# Reading a nanobody interface on molybdenum cofactor biosynthesis protein B

The surface covered by this nanobody (VHH) belonged to molybdenum cofactor biosynthesis protein B from an Acidobacteriota bacterium. It comprised a short helix and its trailing loop, a strand, part of another helix and nearby loops. All structures and binding effects here were computed, and none was tested experimentally.

Target, possibly a single domain: MDRGPRVRAAIITVSDSCAAGAKQDLTGPALARLLSENGWEIVATSVIPDEIEAIRSNVKEQVAESVRLIVLTGGTGISPRDVTPEAIRPMLDKEVPGLGELMRLRGLEQTEKAALSRSLAGCIEASLIFCLPGSTSGATQSLAAVLDLLPHAIDLLEGKTGH

Starting nanobody: QVQLVETGGGSVQAGDSLTLSCAASERISSFAFIGWYRQVPGKEREPVAALNIRTGRPNYADSVEGRFTISRDNAKNTMYLRMSSLKPEDTAVYYCAAKDMLSRGRYYQYWGQGTQVTVSS

Predicted complex (target, then binder):
């Protein structure tokens, strides 16, 4: 049975220092590798500053291109510059709190600091949106924690139930 | 189309200060970032300082933090790098750079021709 085309994903690194060119983005590539190794096609990567409009415009562009999985890394803590949840939450058709809870629970197995993460997930139209921690280990652990749920979640967004 | 021209380079002694200027042919407010890079012969160009135009937030390389200051004067379409407590290791060609509002990566689109800074011990 043909499995069909690979599902398309985009990765957005939210970081003032990376966007300024002052720091190398190690997290975006690590997420791209994790997704590619698990059957996802990475169709876009971006590095943008911790700014609400930059975040919103990039996500809107990917949704308009019918990218089914949009993963943001960075801006989920509680520092004054951390605005990713504030940018994304108002855009969501539905927030999926259980995904955010699962990512934090996995993170707590490694560090109590995961309790300070405001990571979240939800959907816009038929696209899944994930807001992950900015650290490479935090982001990859968070994505790994939910990875097996993603195909079913995509099917649900497309109206495909009963698998 | 976008022109960036550096001035203010020269030779100084360790411990001295020097201010570099970069004049832009377009309004500074039309960029997302402005920045300074430097290059020692035989090495890759490295970031020194950057300024997020919308927020005013600077970013500095570890080797210059506390010693260098990036700023701008919007009325003059000019950005600056004030370098204090200069060390021989700061000797390099310094380039100003600007990043387009639409840029989605870490790379700068517009570059000056460079100005030499030499710091003697």
């Amino acid at each position: 049975m043909d499995r069909g085309p690979r599902v398309r994903a985009a990765i957005i690194t939210v970081s003032d220092s990376c966007a300024a060119g002052a720091k190398q983005d190690l997290t975006g590539p690590a997420l791209a590798r994790l997704l590619s190794e698990n059957g996802w096609e990475i169709v876009a990567t971006s590095v943008i500053p911790d700014e609400i409009e930059a975040i919103r415009s990039n996500v809107k562009e990917q949704v308009a291109e019918s990218v089914r999985l949009i993963v943001l890394t960075g801006g989920t803590g509680i520092s004054p510059r951390d605005v990713t949840p504030e940018a994304i939450r108002p855009m969501l058709d539905k927030e999926v709190p259980g995904l955010g809870e699962l990512m934090r629970l996995r993170g707590l197995e490694q560090t109590e600091k995961a309790a300070l993460s405001r990571s979240l997930a939800g959907c816009i139209e038929a696209s899944l949106i994930f807001c992950l921690p900015g650290s490479t280990s935090g982001a990859t652990q968070s994505l790994a924690a939910v990875l097996d749920l993603l195909p079913h979640a995509i099917d649900l967004l497309e109206g495909k139930t009963g698998h | 189309q976008v022109q960036l021209v550096e001035t203010g380079g020269g030779s100084v002694q360790a411990g001295d200060s020097l201010t570099l200027s970069c004049a832009a042919s377009e309004r500074i407010s039309s960029f997302a970032f402005i920045g300074w890079y430097r290059q020692v012969p035989g090495k890759e160009r490295e970031p020194v300082a950057a300024l997020n135009i919308r927020t005013g937030r600077p970013n500095y390389a570890d080797s210059v933090e506390g010693r260098f200051t990036i700023s701008r004067d919007n009325a003059k379409n000019t950005m600056y790098l004030r370098m204090s407590s200069l060390k021989p290791e700061d000797t390099a060609v310094y380039y100003c750079a600007a990043k387009d509002m639409l840029s989605r990566g870490r790379y700068y689109q517009y570059w000056g021709q460079g100005t030499q800074v030499t710091v003697s011990s």

Numbering ran sequentially along each chain. Every swap was in the nanobody, and each mutant was compared with the working design, the best so far.

## 1. F33Y and R104S

Phe33 in CDR1 gained a hydroxyl, and Arg104 in CDR3 became a small serine. Neither had known contacts, since the starting nanobody could not be placed reliably on the target. The pair was predicted to be deleterious, and placement remained uncertain.

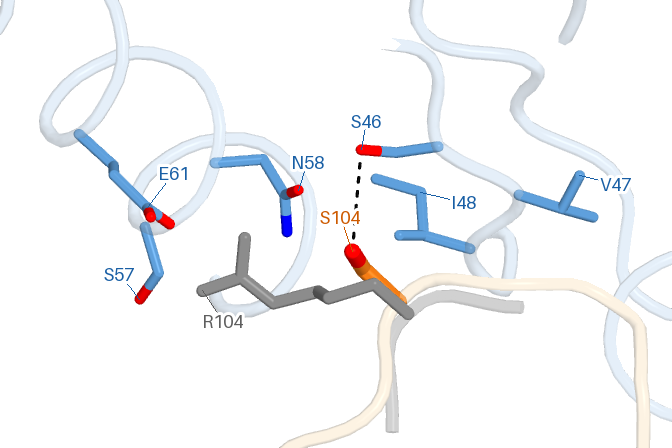
R104S near target Ser46, Val47 and Glu61, with the old side chain gray, the new one orange and target residues blue. These views use one predicted model apiece and draw its polar contacts as dashes; a bond that most other predictions lack is treated as absent in the text.

## 2. R104M and G105Q

In CDR3, Arg104 became uncharged methionine and flexible Gly105 became glutamine, both without established partners. The mutant came out behind in the prediction, with no dependable interface to explain why.

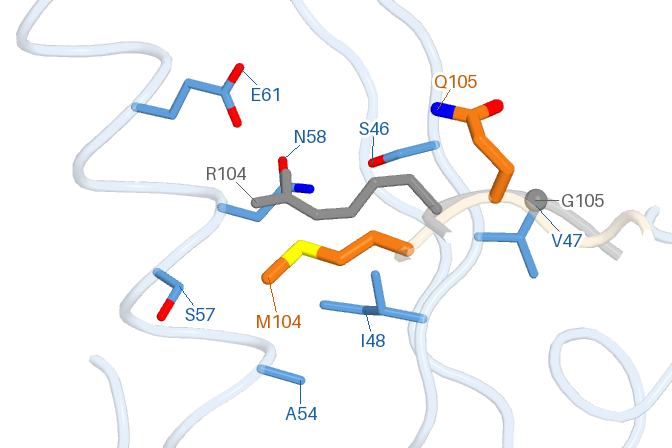
R104M and G105Q near target Ser46, Val47, Asn58 and Glu61.

## 3. N59I and R104Y

Asn59 in CDR2 became hydrophobic and Arg104 aromatic. What either had touched was unknown. These swaps were expected to reduce affinity, and no clear binding mode emerged.

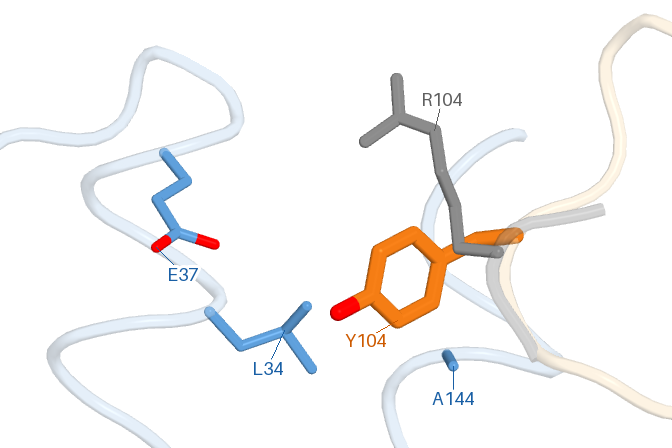
R104Y near target Leu34, Glu37 and Ala144, with the old binder overlaid on the new pose.

## 4. T55N and Y108R

Thr55 in CDR2 took an amide, while Tyr108 in CDR3 traded its ring for a positive charge. Neither had assigned contacts. By the model, this mutant was less likely to bind, and its orientation stayed unresolved.

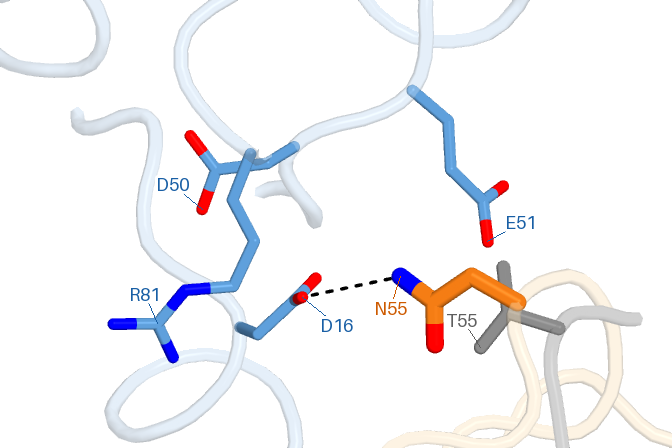
T55N near target Asp16, Asp50, Glu51 and Arg81.

## 5. R54Y and Y108F

Arg54 in CDR2 became aromatic and Tyr108 lost its hydroxyl, again at positions with unknown partners. Weaker binding was predicted, with no trustworthy contacts to suggest a cause.

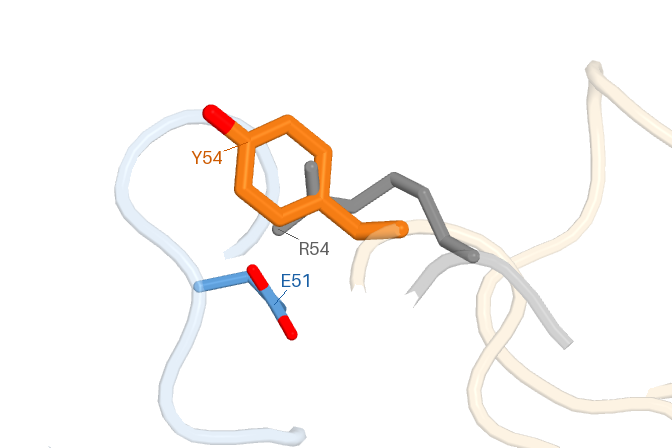
R54Y near target Glu51.

## 6. F33L and N59R

Leucine replaced the Phe33 ring, and arginine added positive charge in place of Asn59. The old contacts were undefined. The combination was predicted to be deleterious, and the docking was still ambiguous.

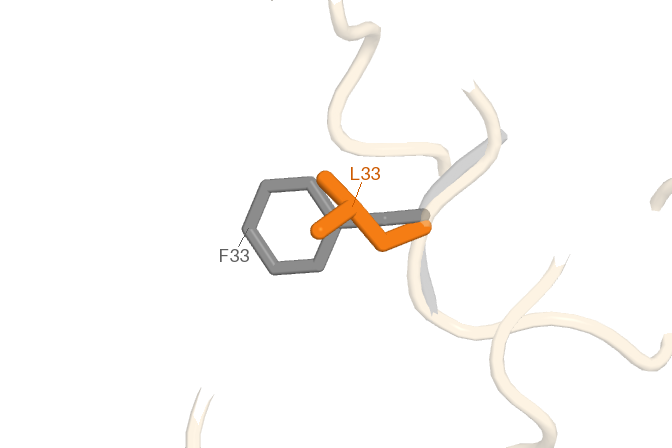
F33L, with the old binder overlaid on the new pose and no target residue close enough to draw.

## 7. N59E and G105W

Asn59 became acidic and Gly105 became bulky tryptophan, neither having an identified partner. The prediction put this mutant behind. Without a credible complex, neither swap could be blamed individually.

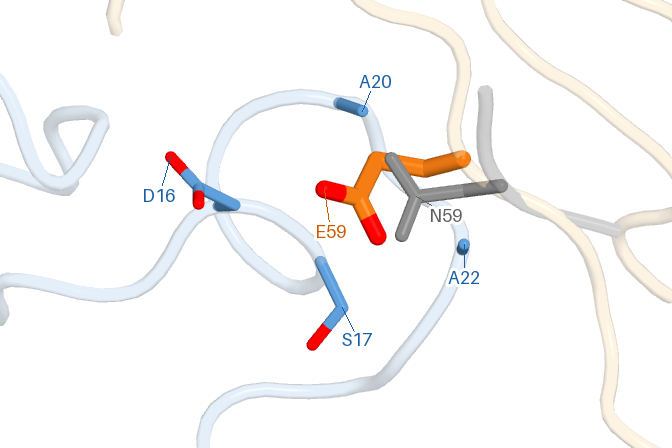
N59E near target Asp16, Ser17, Ala20 and Ala22.

## 8. R104S and Y108I

Two large CDR3 residues with undetermined contacts, Arg104 and Tyr108, shrank to serine and isoleucine. Affinity was expected to fall, for reasons the uncertain structure could not reveal.

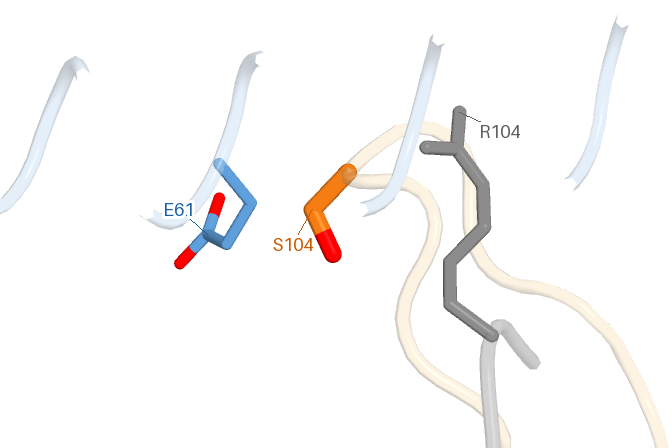
R104S near target Glu61, with the old binder overlaid on the new pose.

## 9. N59E and R104K

Asn59 became glutamate, and Arg104 became lysine, keeping its positive charge. Neither old residue had known contacts. The mutant was predicted to bind far more tightly and became the working design.

A defined interface appeared. Glu59 hydrogen-bonded to target Ser17 and rested against that residue and target Ala22. Lys104 lay against target Ser46 and formed a salt bridge with target Glu61. Together they plausibly anchored two CDRs on separate parts of the surface.

Arginine was positive too, so lysine's slimmer shape may have mattered. However, neither swap was tried alone, and N59E had not helped alongside G105W.

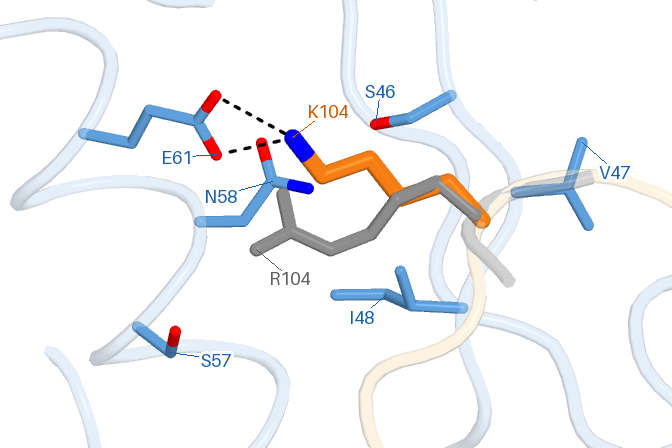
R104K near target Ser46, Val47, Asn58 and Glu61.

## 10. R54H and T55S

These swaps shortened two CDR2 residues. Arg54 had pressed against target Glu51 in a salt bridge, and Thr55 had leaned on target Arg81. The mutant came out behind in the prediction and was dropped.

His54 still touched target Glu51 without the bridge, while Ser55 only grazed target Glu51 and Arg81. Binder Glu59 also lost its hydrogen bond to target Ser17. These losses may have outweighed new links from binder Asn52 to target Glu51 and binder Arg57 to target Asp16.

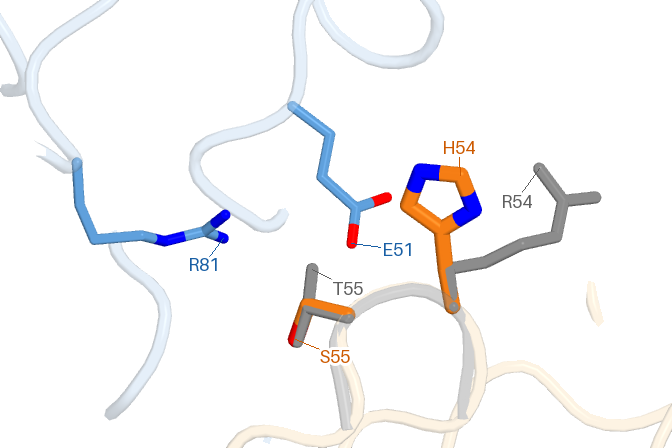
R54H and T55S near target Glu51 and Arg81, with the old binder overlaid on the new pose.

## 11. R54H and R106Q

Histidine replaced Arg54, the salt-bridge partner of target Glu51. Glutamine replaced Arg106 in CDR3, which had hydrogen-bonded to the backbone of target Gly21. The pair was expected to enhance affinity, and both swaps entered the working design.

The nanobody shifted, leaving His54 without a steady partner. Gln106 hydrogen-bonded to the backbone of target Cys18, Lys23 and Asp25, and nestled against target Cys18, Gln24, Asp25 and Val47. Binder Arg57 gained a salt bridge to target Asp16, and binder Thr55 moved from target Arg81 to Glu51.

An amide can both donate and accept hydrogen bonds, which probably suited the loop's exposed backbone. R106Q thus seemed the likelier contributor, although it was never isolated.

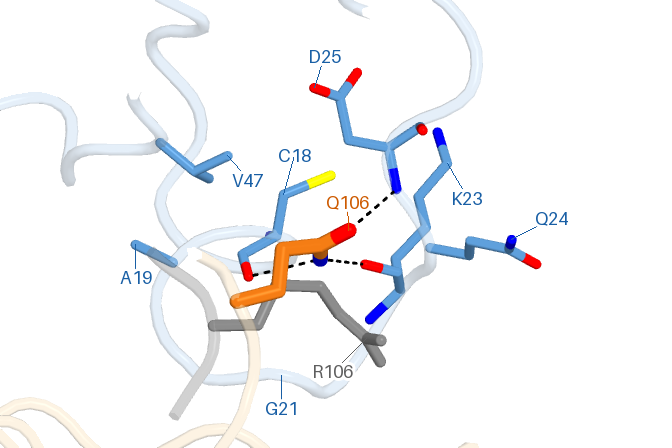
R106Q near target Cys18, Lys23, Gln24, Asp25 and Val47.

## 12. R57A and K104S

Two positive side chains were cut back. Arg57 in CDR2 had bridged to target Asp16 while lying against the like-charged target Arg81. Lys104 had touched target Ser46, bridged to target Glu61 and shared a backbone hydrogen bond with target Val47.

Much weaker binding was predicted, so the working design stayed. Ala57 had no lasting contact, and Ser104 merely brushed the strand region. Losing both salt bridges was a likely cause, though their shares could not be separated.

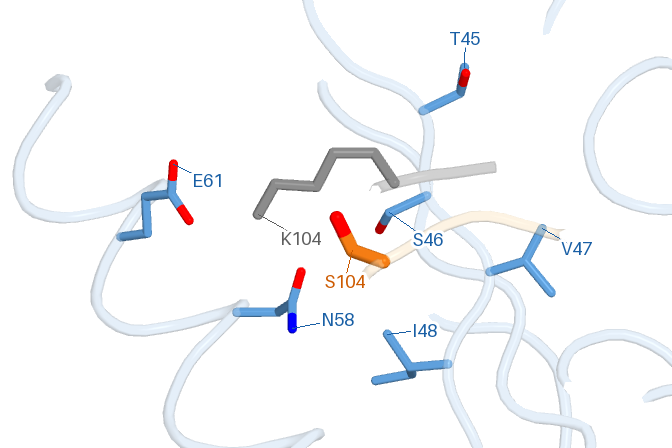
K104S near target Ser46, Val47, Asn58 and Glu61.

## 13. E59H and K104G

Histidine replaced Glu59, which had touched target Ser17 and Ala20 while close to the like-charged target Asp16. Glycine removed the Lys104 side chain that reached target Ser46 and Glu61. The mutant was predicted to be strongly deleterious and was discarded.

His59 fitted against target Asp16, Ser17 and Ala20, and Gly104 kept the backbone bond to target Val47. But the bridge to target Glu61 vanished, as did the one from binder Arg57 to target Asp16. Relieving the charge repulsion apparently could not compensate.

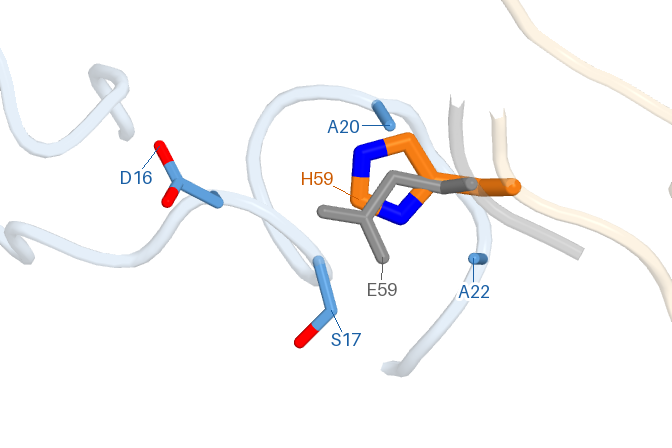
E59H near target Asp16, Ser17, Ala20 and Ala22.

## 14. F33I and G105P

Phe33, which had covered target Ala19 and Ala20, became branched isoleucine. Gly105, only skimming target Val47, became rigid proline. By the model, the mutant was far less likely to bind, and it was not kept.

It could no longer be placed reliably. Isoleucine may have covered the alanines poorly, or proline may have distorted the backbone between binder Lys104 and Gln106.

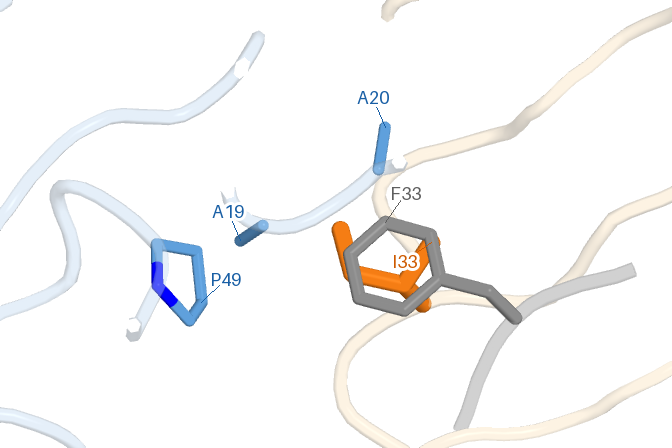
F33I near target Ala19, Ala20 and Pro49.

## 15. R57G and G105A

Arg57 lost the side chain that met target Asp16 and Arg81, while Gly105 gained a methyl group beside target Val47. The prediction left this mutant far behind the working design.

No convincing complex remained. The missing salt bridge could have been responsible, as could a need for glycine's backbone freedom in CDR3.

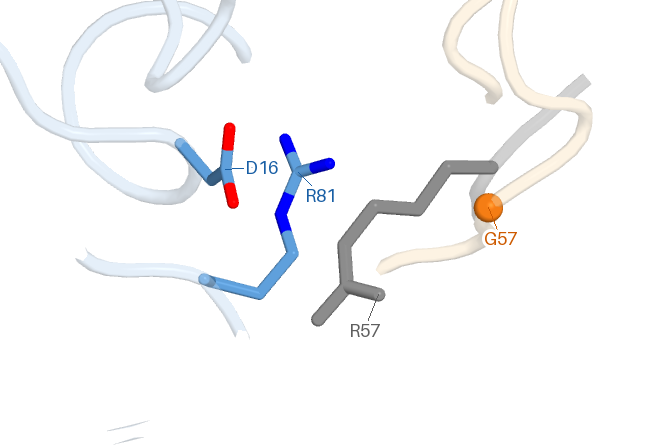
R57G near target Asp16 and Arg81.

## 16. E59R and Q106H

The charge of Glu59 was reversed beside target Asp16, Ser17 and Ala20. Histidine replaced Gln106, which had bonded to the backbone of target Cys18, Lys23 and Asp25. These swaps were expected to reduce affinity sharply and were rejected.

The binding mode became uncertain. Arginine might have complemented target Asp16 but crowded the helix, or histidine's rigid ring might have failed to reproduce the amide's bonds.

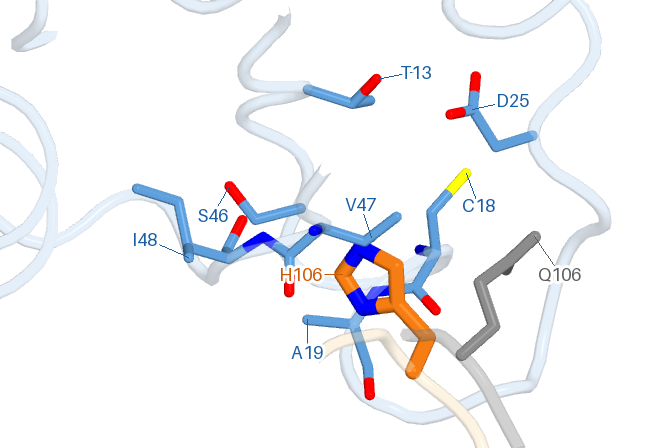
Q106H near target Cys18, Asp25 and Val47, with the mutant overlaid on the earlier design's pose.

## The resulting design

Mutant 11 was the overall best, carrying R54H, N59E, R104K and R106Q. It was predicted to bind far more tightly than the start, with moderate confidence in its interface.

Final nanobody: QVQLVETGGGSVQAGDSLTLSCAASERISSFAFIGWYRQVPGKEREPVAALNIHTGRPEYADSVEGRFTISRDNAKNTMYLRMSSLKPEDTAVYYCAAKDMLSKGQYYQYWGQGTQVTVSS

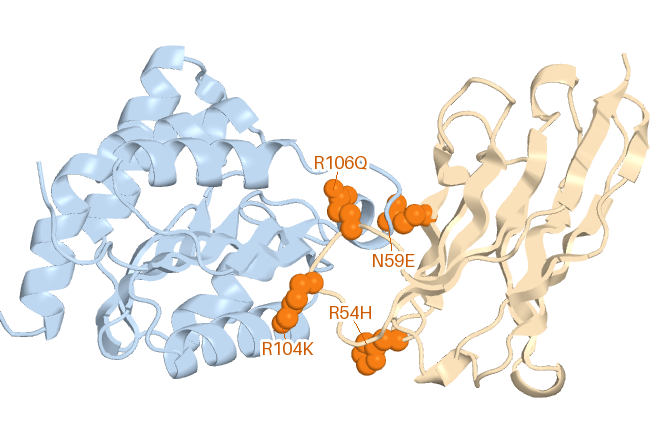
The whole final complex, with the target pale blue, the binder pale orange and side chains differing from the start as orange spheres.

## What this target wanted

The predictions favored a CDR3 with lysine at 104 reaching target Glu61, flexible glycine at 105, and glutamine at 106 bonding to the target's loop backbone. In CDR2, they favored arginine at 57 opposite target Asp16 and glutamate at 59 beside target Ser17, despite nearby like charges.

The target's small alanines were covered by binder Phe33, Ala50, Tyr108 and framework Pro47, with binder Lys99 and Tyr108 adding hydrogen bonds to their backbone. The salt bridge from binder position 54 appeared dispensable.

The predictions argued against shortening binder Arg57 or Lys104, or replacing binder Phe33, Glu59, Gly105 or Gln106 with the residues tried. Because every swap came in a pair, these preferences remained inferences.